Binder variants against a nuclear transport factor 2 family protein

Target, nuclear transport factor 2 family protein: MTQTAPDGGTPGEPGGPGAPQASEAPEARELRETVDYIGVTRLQARYADAVSCRAWAEFAEIFAADAVVVVDTGVGEPLRLAGPDGVSGFISGAIERFEFFQFVPLNTRVETSVGGDPDAAEGRLYICELRQDRESGRWTNAFGVYHDQYRRTPGPAGTPRWVFVHRRYQSLARTTGRAEVFDFPHHLAPGALGTIAP

Starting binder and initial reference: VEEERRIIESQEFKTSAELREFAQQFIEDQQKKMQAALDAGADKEIKKRMYAKLSMLIDLKDEEVEEFEERQRRANQ

Predicted starting complex, target first:
Amino acid sequence: MTQTAPDGGTPGEPGGPGAPQASEAPEARELRETVDYIGVTRLQARYADAVSCRAWAEFAEIFAADAVVVVDTGVGEPLRLAGPDGVSGFISGAIERFEFFQFVPLNTRVETSVGGDPDAAEGRLYICELRQDRESGRWTNAFGVYHDQYRRTPGPAGTPRWVFVHRRYQSLARTTGRAEVFDFPHHLAPGALGTIAP
Amino acid sequence: VEEERRIIESQEFKTSAELREFAQQFIEDQQKKMQAALDAGADKEIKKRMYAKLSMLIDLKDEEVEEFEERQRRANQ
């Protein structure tokens, strides 16, 4: 005998966007959260491929129109970029000087159902940029971490998809010269990933 | 960038930290210009060039610090 739902007026439809799954069995929740984890990591991989291939048109599909990206270069005030065009404009300009550029995702942590919202996720993605400067021919590496917030949205034909809604890029190290090493992020408890901002 | 390089190389620094701090001023100034351009809705191509310059100034700082520290190591041998 399962516990009955409260009287009429129950919020949200089961499985609807933003509605908690109050009666969901533990195995069904584990499956859903596993699928959501894979959905977010597919988004991360799509981003990495788009940047490496310089496929800037992809950014309109992987970033929310109102997405915000904060870029902390380690010097002065962080830059704030708005929307897919702001982000792609920044990245394309910053990497134009490189003959070779490959964006390499390293390790990641992803928390799904943040705050009990099945349409919200957070992540931390470590990255490396492998770069060759066109003019000098010098090879350099840049290391950083993304602190991300993701949202599940309706996709084409009603197929849901994950998009970036907030990202903070934090530089960690570069190999140009005597590597400048920045602060490493503190270890975070589950549920706090992607929410630490300057 | 070549102008910023000439300015840095014309200075006398006692430590690599002094050189780093001096070179970082160019980076900070460029970031302020970029944020102002973003706030003003500047043309995409202008913003792209400004981002490219920022990338080059960061590399310039690293290169100059490396060269300074290499000279100090050789002088101490």

All structures and binding outcomes here were computed, not measured.

The first variant carried L38→I, in helix 2 of the binder. My guess from the modelling was that it strengthened binding greatly. Leucine had rested against target L81, whereas isoleucine only grazed L81 and R80. The branched side chain may have fitted this edge of the site better, but the contacts did not explain so large a gain. This variant became the reference.

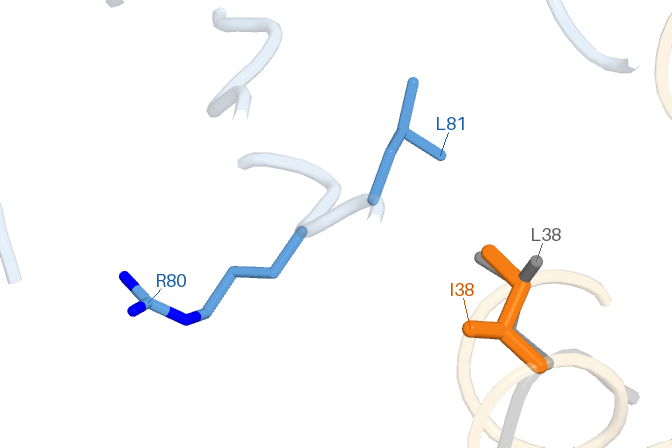
L38→I beside target R80 and L81, with the old side chain in gray, the new one in orange and target residues in blue. Only one of the repeated predictions is pictured each time, with dashes for its possible hydrogen bonds; the discussion ignores those that don't recur across predictions.

The next variant paired E28→P in helix 2 with E66→L in helix 3. The computed binding call was a large loss. Proline still met target G76, but leucine gave up the glutamate's salt bridge to target R138 and its contact with G177. Binder Q24 and M34 also came away from target V75 and F90, respectively. Proline probably distorted the helix, though its share of the loss could not be separated. Neither change was kept.

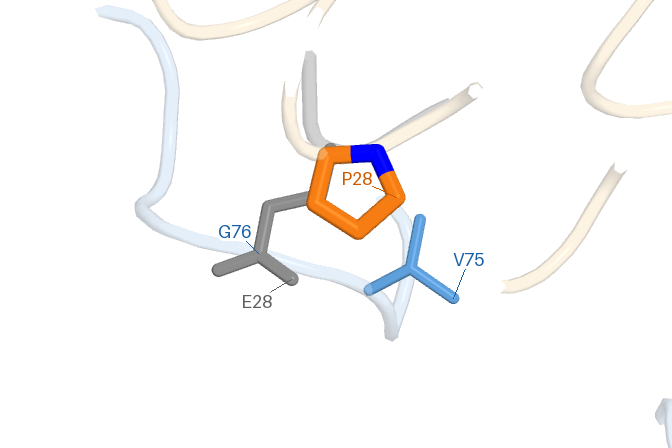
E28→P with target V75 and G76.

With S16→A in helix 2, the predicted complex was about as tight as with the reference. Neither serine nor alanine made lasting contact with the target, so removing the hydroxyl presumably cost the interface little. S16 stayed.

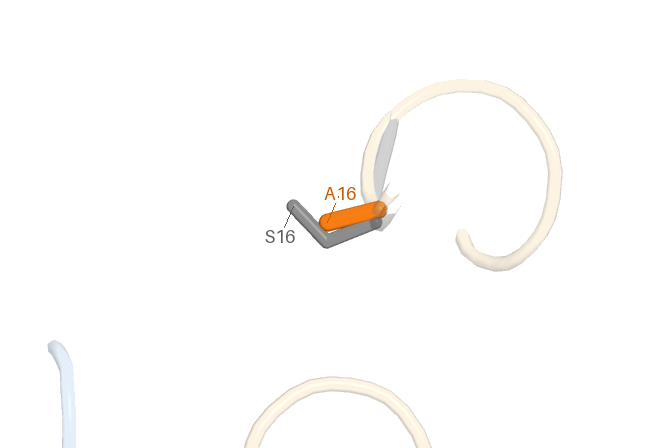
S16→A, with no target residue close enough to draw.

In terms of predicted binding, I38→K with I58→D was a long step backward from the reference. Binder I38 had lain at the edge of target R80 and L81, and I58, in helix 3, against target R174. The variant could not be placed reliably on the target, leaving no new contacts to interpret. Putting charges at these hydrophobic positions may have disrupted the interface or the packing of the binder's own helices. Both changes were dropped.

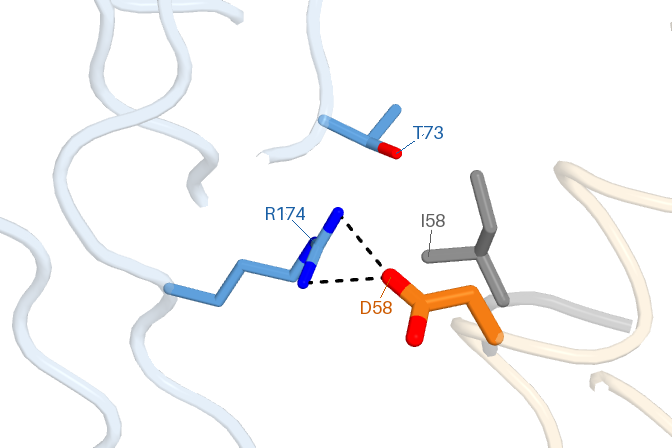
I58→D with target T73 and R174.

For E28→V, my reading of the prediction was that binding stayed about the same. Glutamate had leaned on target G76, and valine brushed V75 and G76. The negative charge thus seemed dispensable, which suggested that its removal had not been the trouble in the proline variant. The reference kept E28.

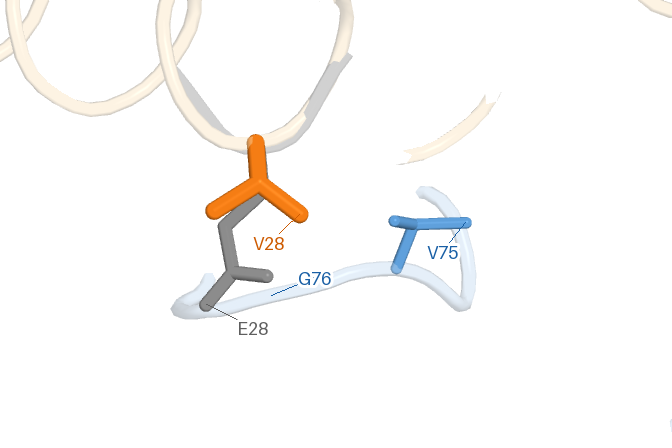
E28→V with target V75 and G76.

The computed call for R20→Q, I38→L and Y51→F together was a loss of binding. In helix 2, glutamine formed a hydrogen bond to target E180, which arginine had scarcely reached, and leucine settled back onto target L81. In helix 3, phenylalanine kept the tyrosine's contacts with target G89 and F90 but lost G93. Reversing the earlier change at position 38 could have accounted for the result, so the value of the tyrosine hydroxyl remained uncertain. The reference stood.

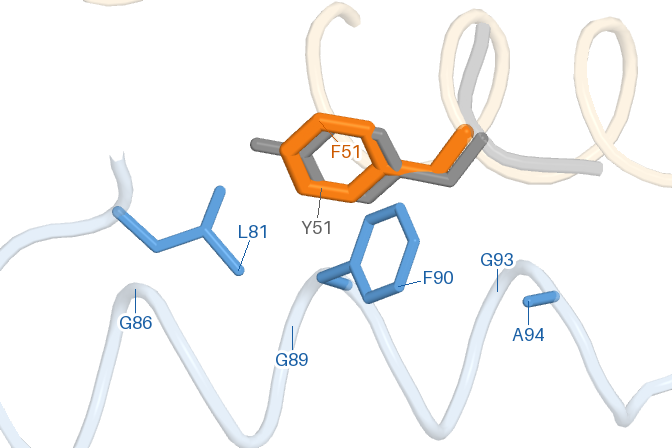
Y51→F with target L81, G86, G89, F90, G93 and A94.

The binder bearing Q24→E, L54→V and E66→K was predicted to form a looser complex than the reference. Position 24 stayed against target V75, while the shorter valine at 54 lost leucine's light touch on target L79 and F90. Lysine at 66 still met target G177 but could not pair with R138. Binder Q31 also lost its hydrogen bond to the backbone of target E77. Any of these losses could have contributed, and none of the changes was kept.

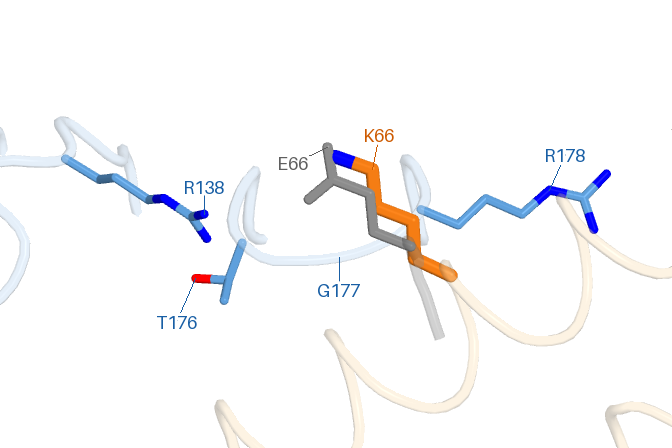
E66→K with target R138, T176, G177 and R178.

In terms of modelled binding, M34→I in helix 2 with A52→K in helix 3 was a large improvement over the reference. Methionine had covered target L79 and F90, while isoleucine held only L79. Alanine had skimmed target G93 and A94, and lysine extended that light contact to E96 and R97. A less flexible hydrophobic side chain at 34 and a positive charge near target E96 were both plausible reasons, but neither change was tried alone. Both joined I38 in the new reference.

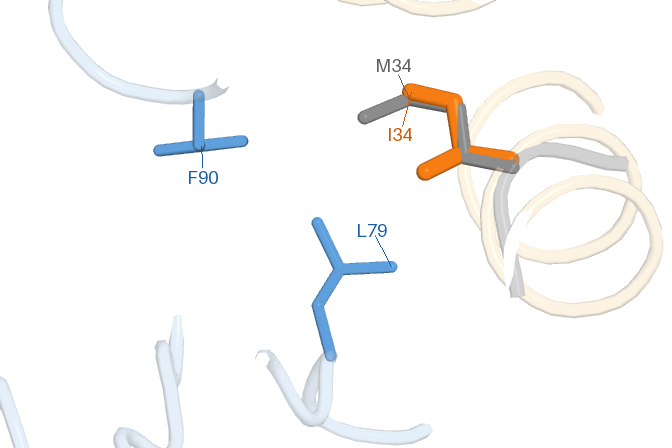
M34→I with target L79 and F90.

My guess from the computation was that A75→K, near the end of helix 3, left binding unchanged. Neither side chain engaged the target in any sustained way, so the added charge probably lay too far off to matter. It was not carried forward.

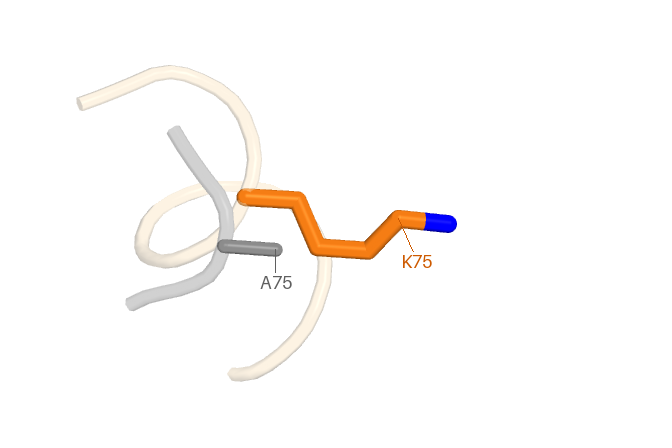
A75→K, with no target residue near enough to draw.

For I34→L, L54→M and E63→R, the predicted binding call was a loss. Position 34 remained on target L79, and methionine at 54 reached L79 as well as the F90 that leucine had contacted. Binder Q31, however, lost its packing against L79. At 63, in helix 3, arginine stayed against target R138 and brought like charges together. Repulsion there or crowding around L79 might have contributed, but the variant did not distinguish them. The reference was retained.

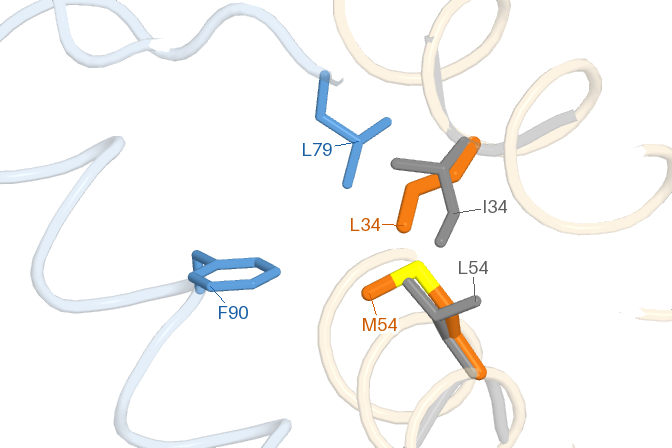
L54→M and I34→L with target L79 and F90.

The complex with E28→R, I58→L and K61→R was predicted to be tighter than with the reference. Arginine at 28 lay across target V75 as well as G76. Leucine at 58 kept target T73 but left R174, and binder D59 gained a salt bridge to that arginine. Position 61 remained a positive charge close to R174. Broader coverage of the V75 loop and the new ion pair may both have helped, though no single change could be credited. All three entered the reference.

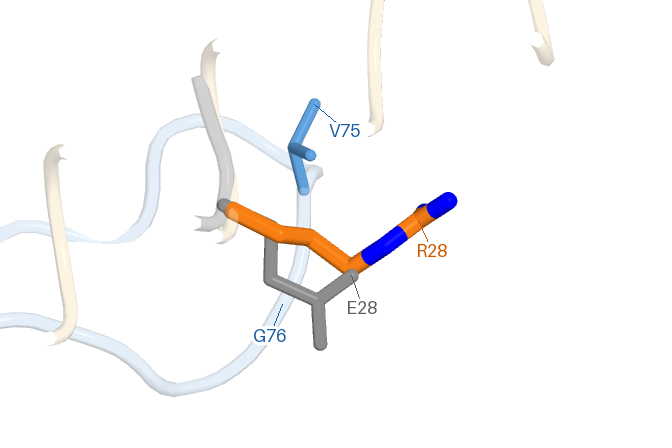
E28→R with target V75 and G76.

In terms of expected binding, K52→W was neither a gain nor a loss. Lysine's glancing contacts with target G93, A94, E96 and R97 gave way to tryptophan lying against R97. A positive charge at 52 therefore seemed unnecessary, or else aromatic packing made up for it. K52 stayed.

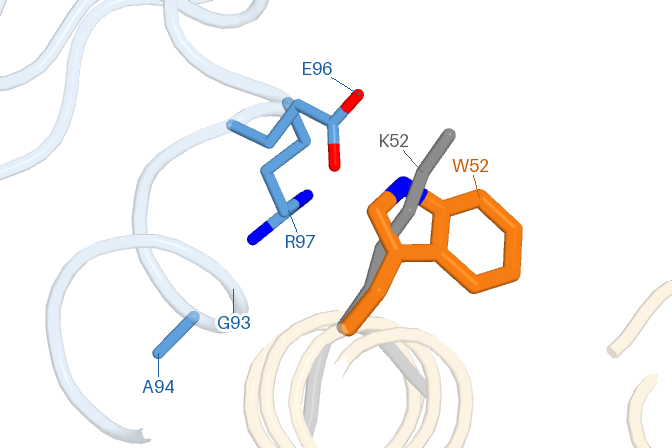
K52→W with target G93, A94, E96 and R97.

My reading of the model was that I34→Y, L58→Q and E63→Q together weakened binding sharply. Tyrosine kept target L79 and added F90. Glutamine at 58 traded target T73 for R174, and glutamine at 63 lost the salt bridge to target R138, only grazing it and T176. The ring may have been too bulky despite its added contact, or a polar side chain may have suited position 58 poorly. The changes were discarded.

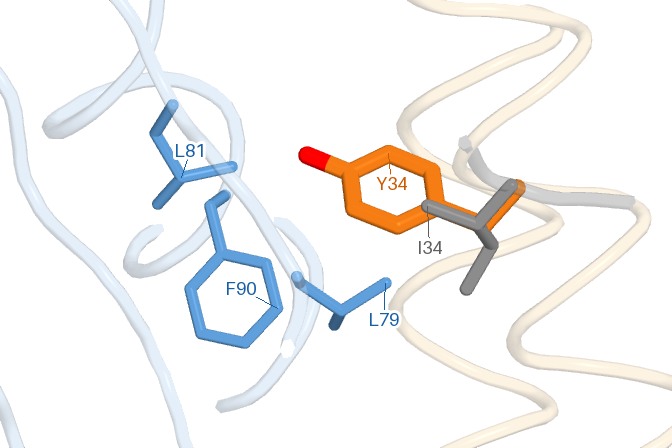
I34→Y with target L79, L81 and F90.

The computed binding call for Q31→F, K52→Q and E66→Q was a loss. Binder Q31, in helix 2, had hydrogen-bonded to target T73 and the backbone of V75 and E77. Phenylalanine preserved the packing against T73 and L79 but could make none of those bonds, and binder L58 also slipped off T73. Position 52 remained peripheral, and 66 still hydrogen-bonded to target T176, now through its backbone. Loss of the Q31 bonds seemed the likeliest cause, although it was not isolated. The reference stood.

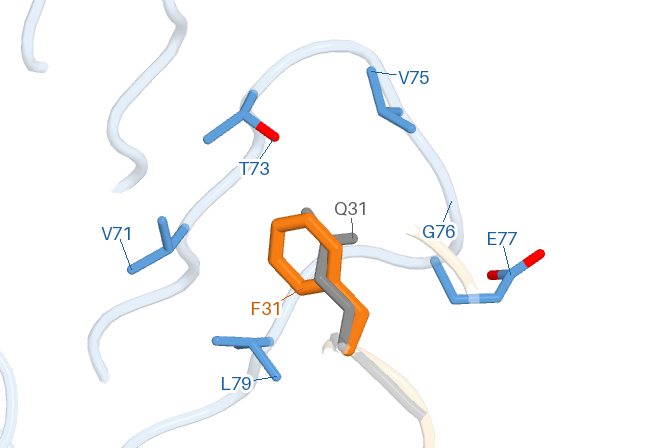
Q31→F with target V71, T73, V75, G76, E77 and L79.

With Q24→N, the modelled complex was likely no tighter or looser than with the reference. The shorter amide still reached target V75, which was apparently enough. Elsewhere, binder R20 gained a hydrogen bond to the backbone of target R178, and binder E63 lost its salt bridge to R138. Q24 was retained.

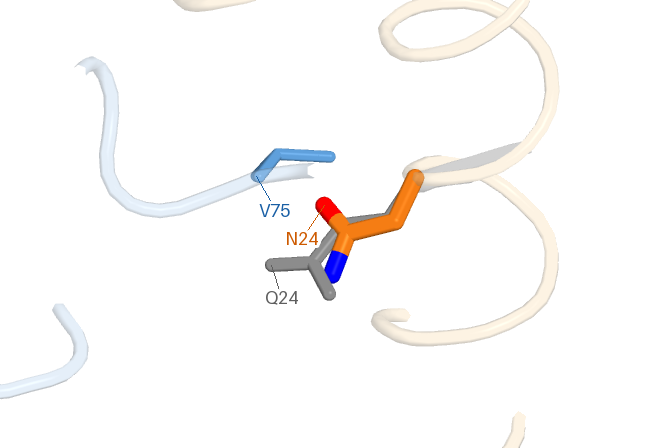
Q24→N with target V75.

In terms of predicted binding, the combination of K48→R, K52→Q and E67→M, all in helix 3, came out level with the reference. Position 48 exchanged contact with target G93 for a salt bridge to E96, and 52 still touched the target only lightly. Methionine gave up the salt bridge to target R178, and binder E63 lost its own to R138. These effects may have cancelled, or each may have been small. None of the changes was kept.

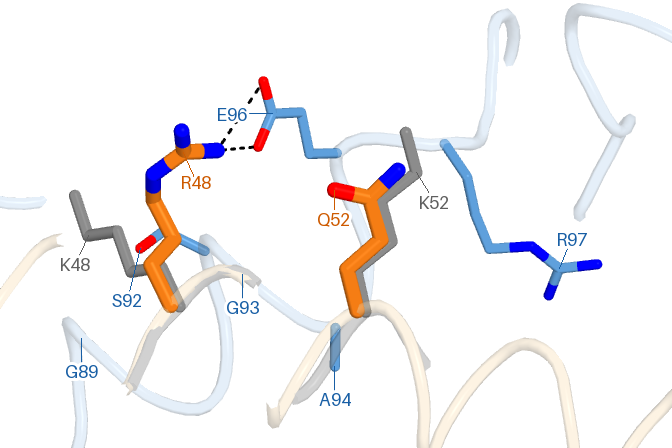
K48→R and K52→Q with target G89, S92, G93, A94, E96 and R97.

The computed binding call for E63→K was no change. Glutamate had formed a salt bridge with target R138, whereas lysine merely brushed R138 and T176. Since even a charge reversal was tolerated, that bridge seemed to contribute little. The earlier predicted losses involving E63→R and E63→Q therefore more likely arose from the accompanying changes at 34, 54 or 58. E63 stayed.

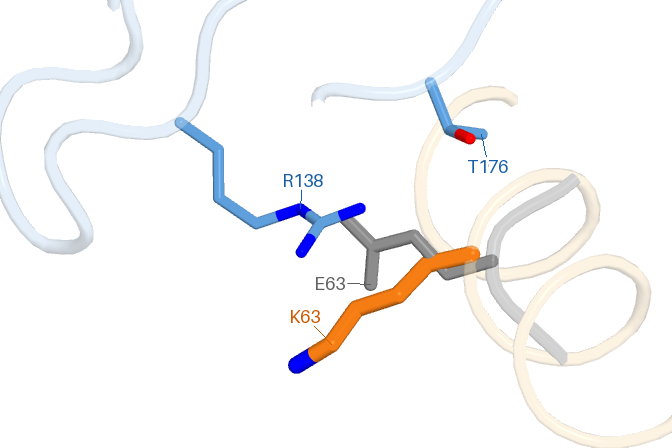
E63→K with target R138 and T176.

The best design overall carried E28→R, M34→I, L38→I, A52→K, I58→L and K61→R, and was predicted to bind far better than the starting binder, with a confidently modelled interface.

Its sequence: VEEERRIIESQEFKTSAELREFAQQFIRDQQKKIQAAIDAGADKEIKKRMYKKLSMLLDLRDEEVEEFEERQRRANQ

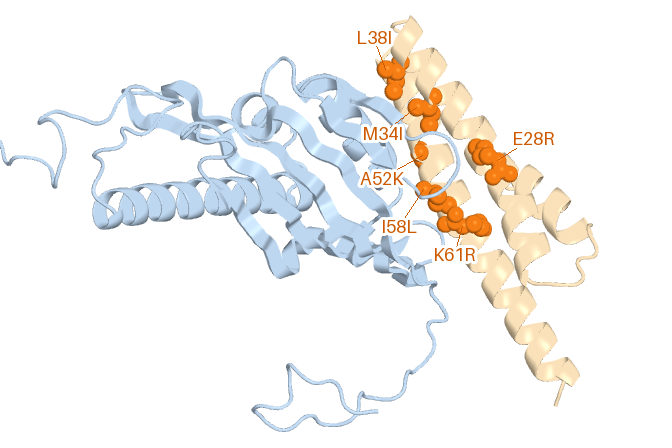
The whole final complex, with the target in pale blue, the binder in pale orange and side chains that differ from the start as orange spheres.

On binder helix 2, the predictions favored glutamine at 31, hydrogen-bonding to target T73 and the neighboring loop backbone, with Q24, I27 and R28 gathered around target V75 and Q35 bonded to the backbone of target R80. They favored isoleucine at 34, against target L79, and at 38. The preference for isoleucine over leucine at 38 was the only gain traced to a single change.

On helix 3, the favored design placed Y51 and L54 against target F90, L58 against T73, and S55 and M56 against R97. Acidic side chains faced the target's arginine-rich surface, with binder D59 pairing with R97, R131 and R174, D62 with R174, and E66 hydrogen-bonding to nearby T176. Positions 27, 35, 55, 56, 59 and 62 were never varied, so their roles rested on modelled contacts alone. Binder positions 16, 24, 28, 52, 63 and 75 each tolerated a single substitution.

The predictions disfavored variants with proline within helix 2, charges at 38 and 58, glutamine at 58, aromatic rings at 31 or 34, or replacements for L54 or E66. Each of those cautions came from changes made in combination.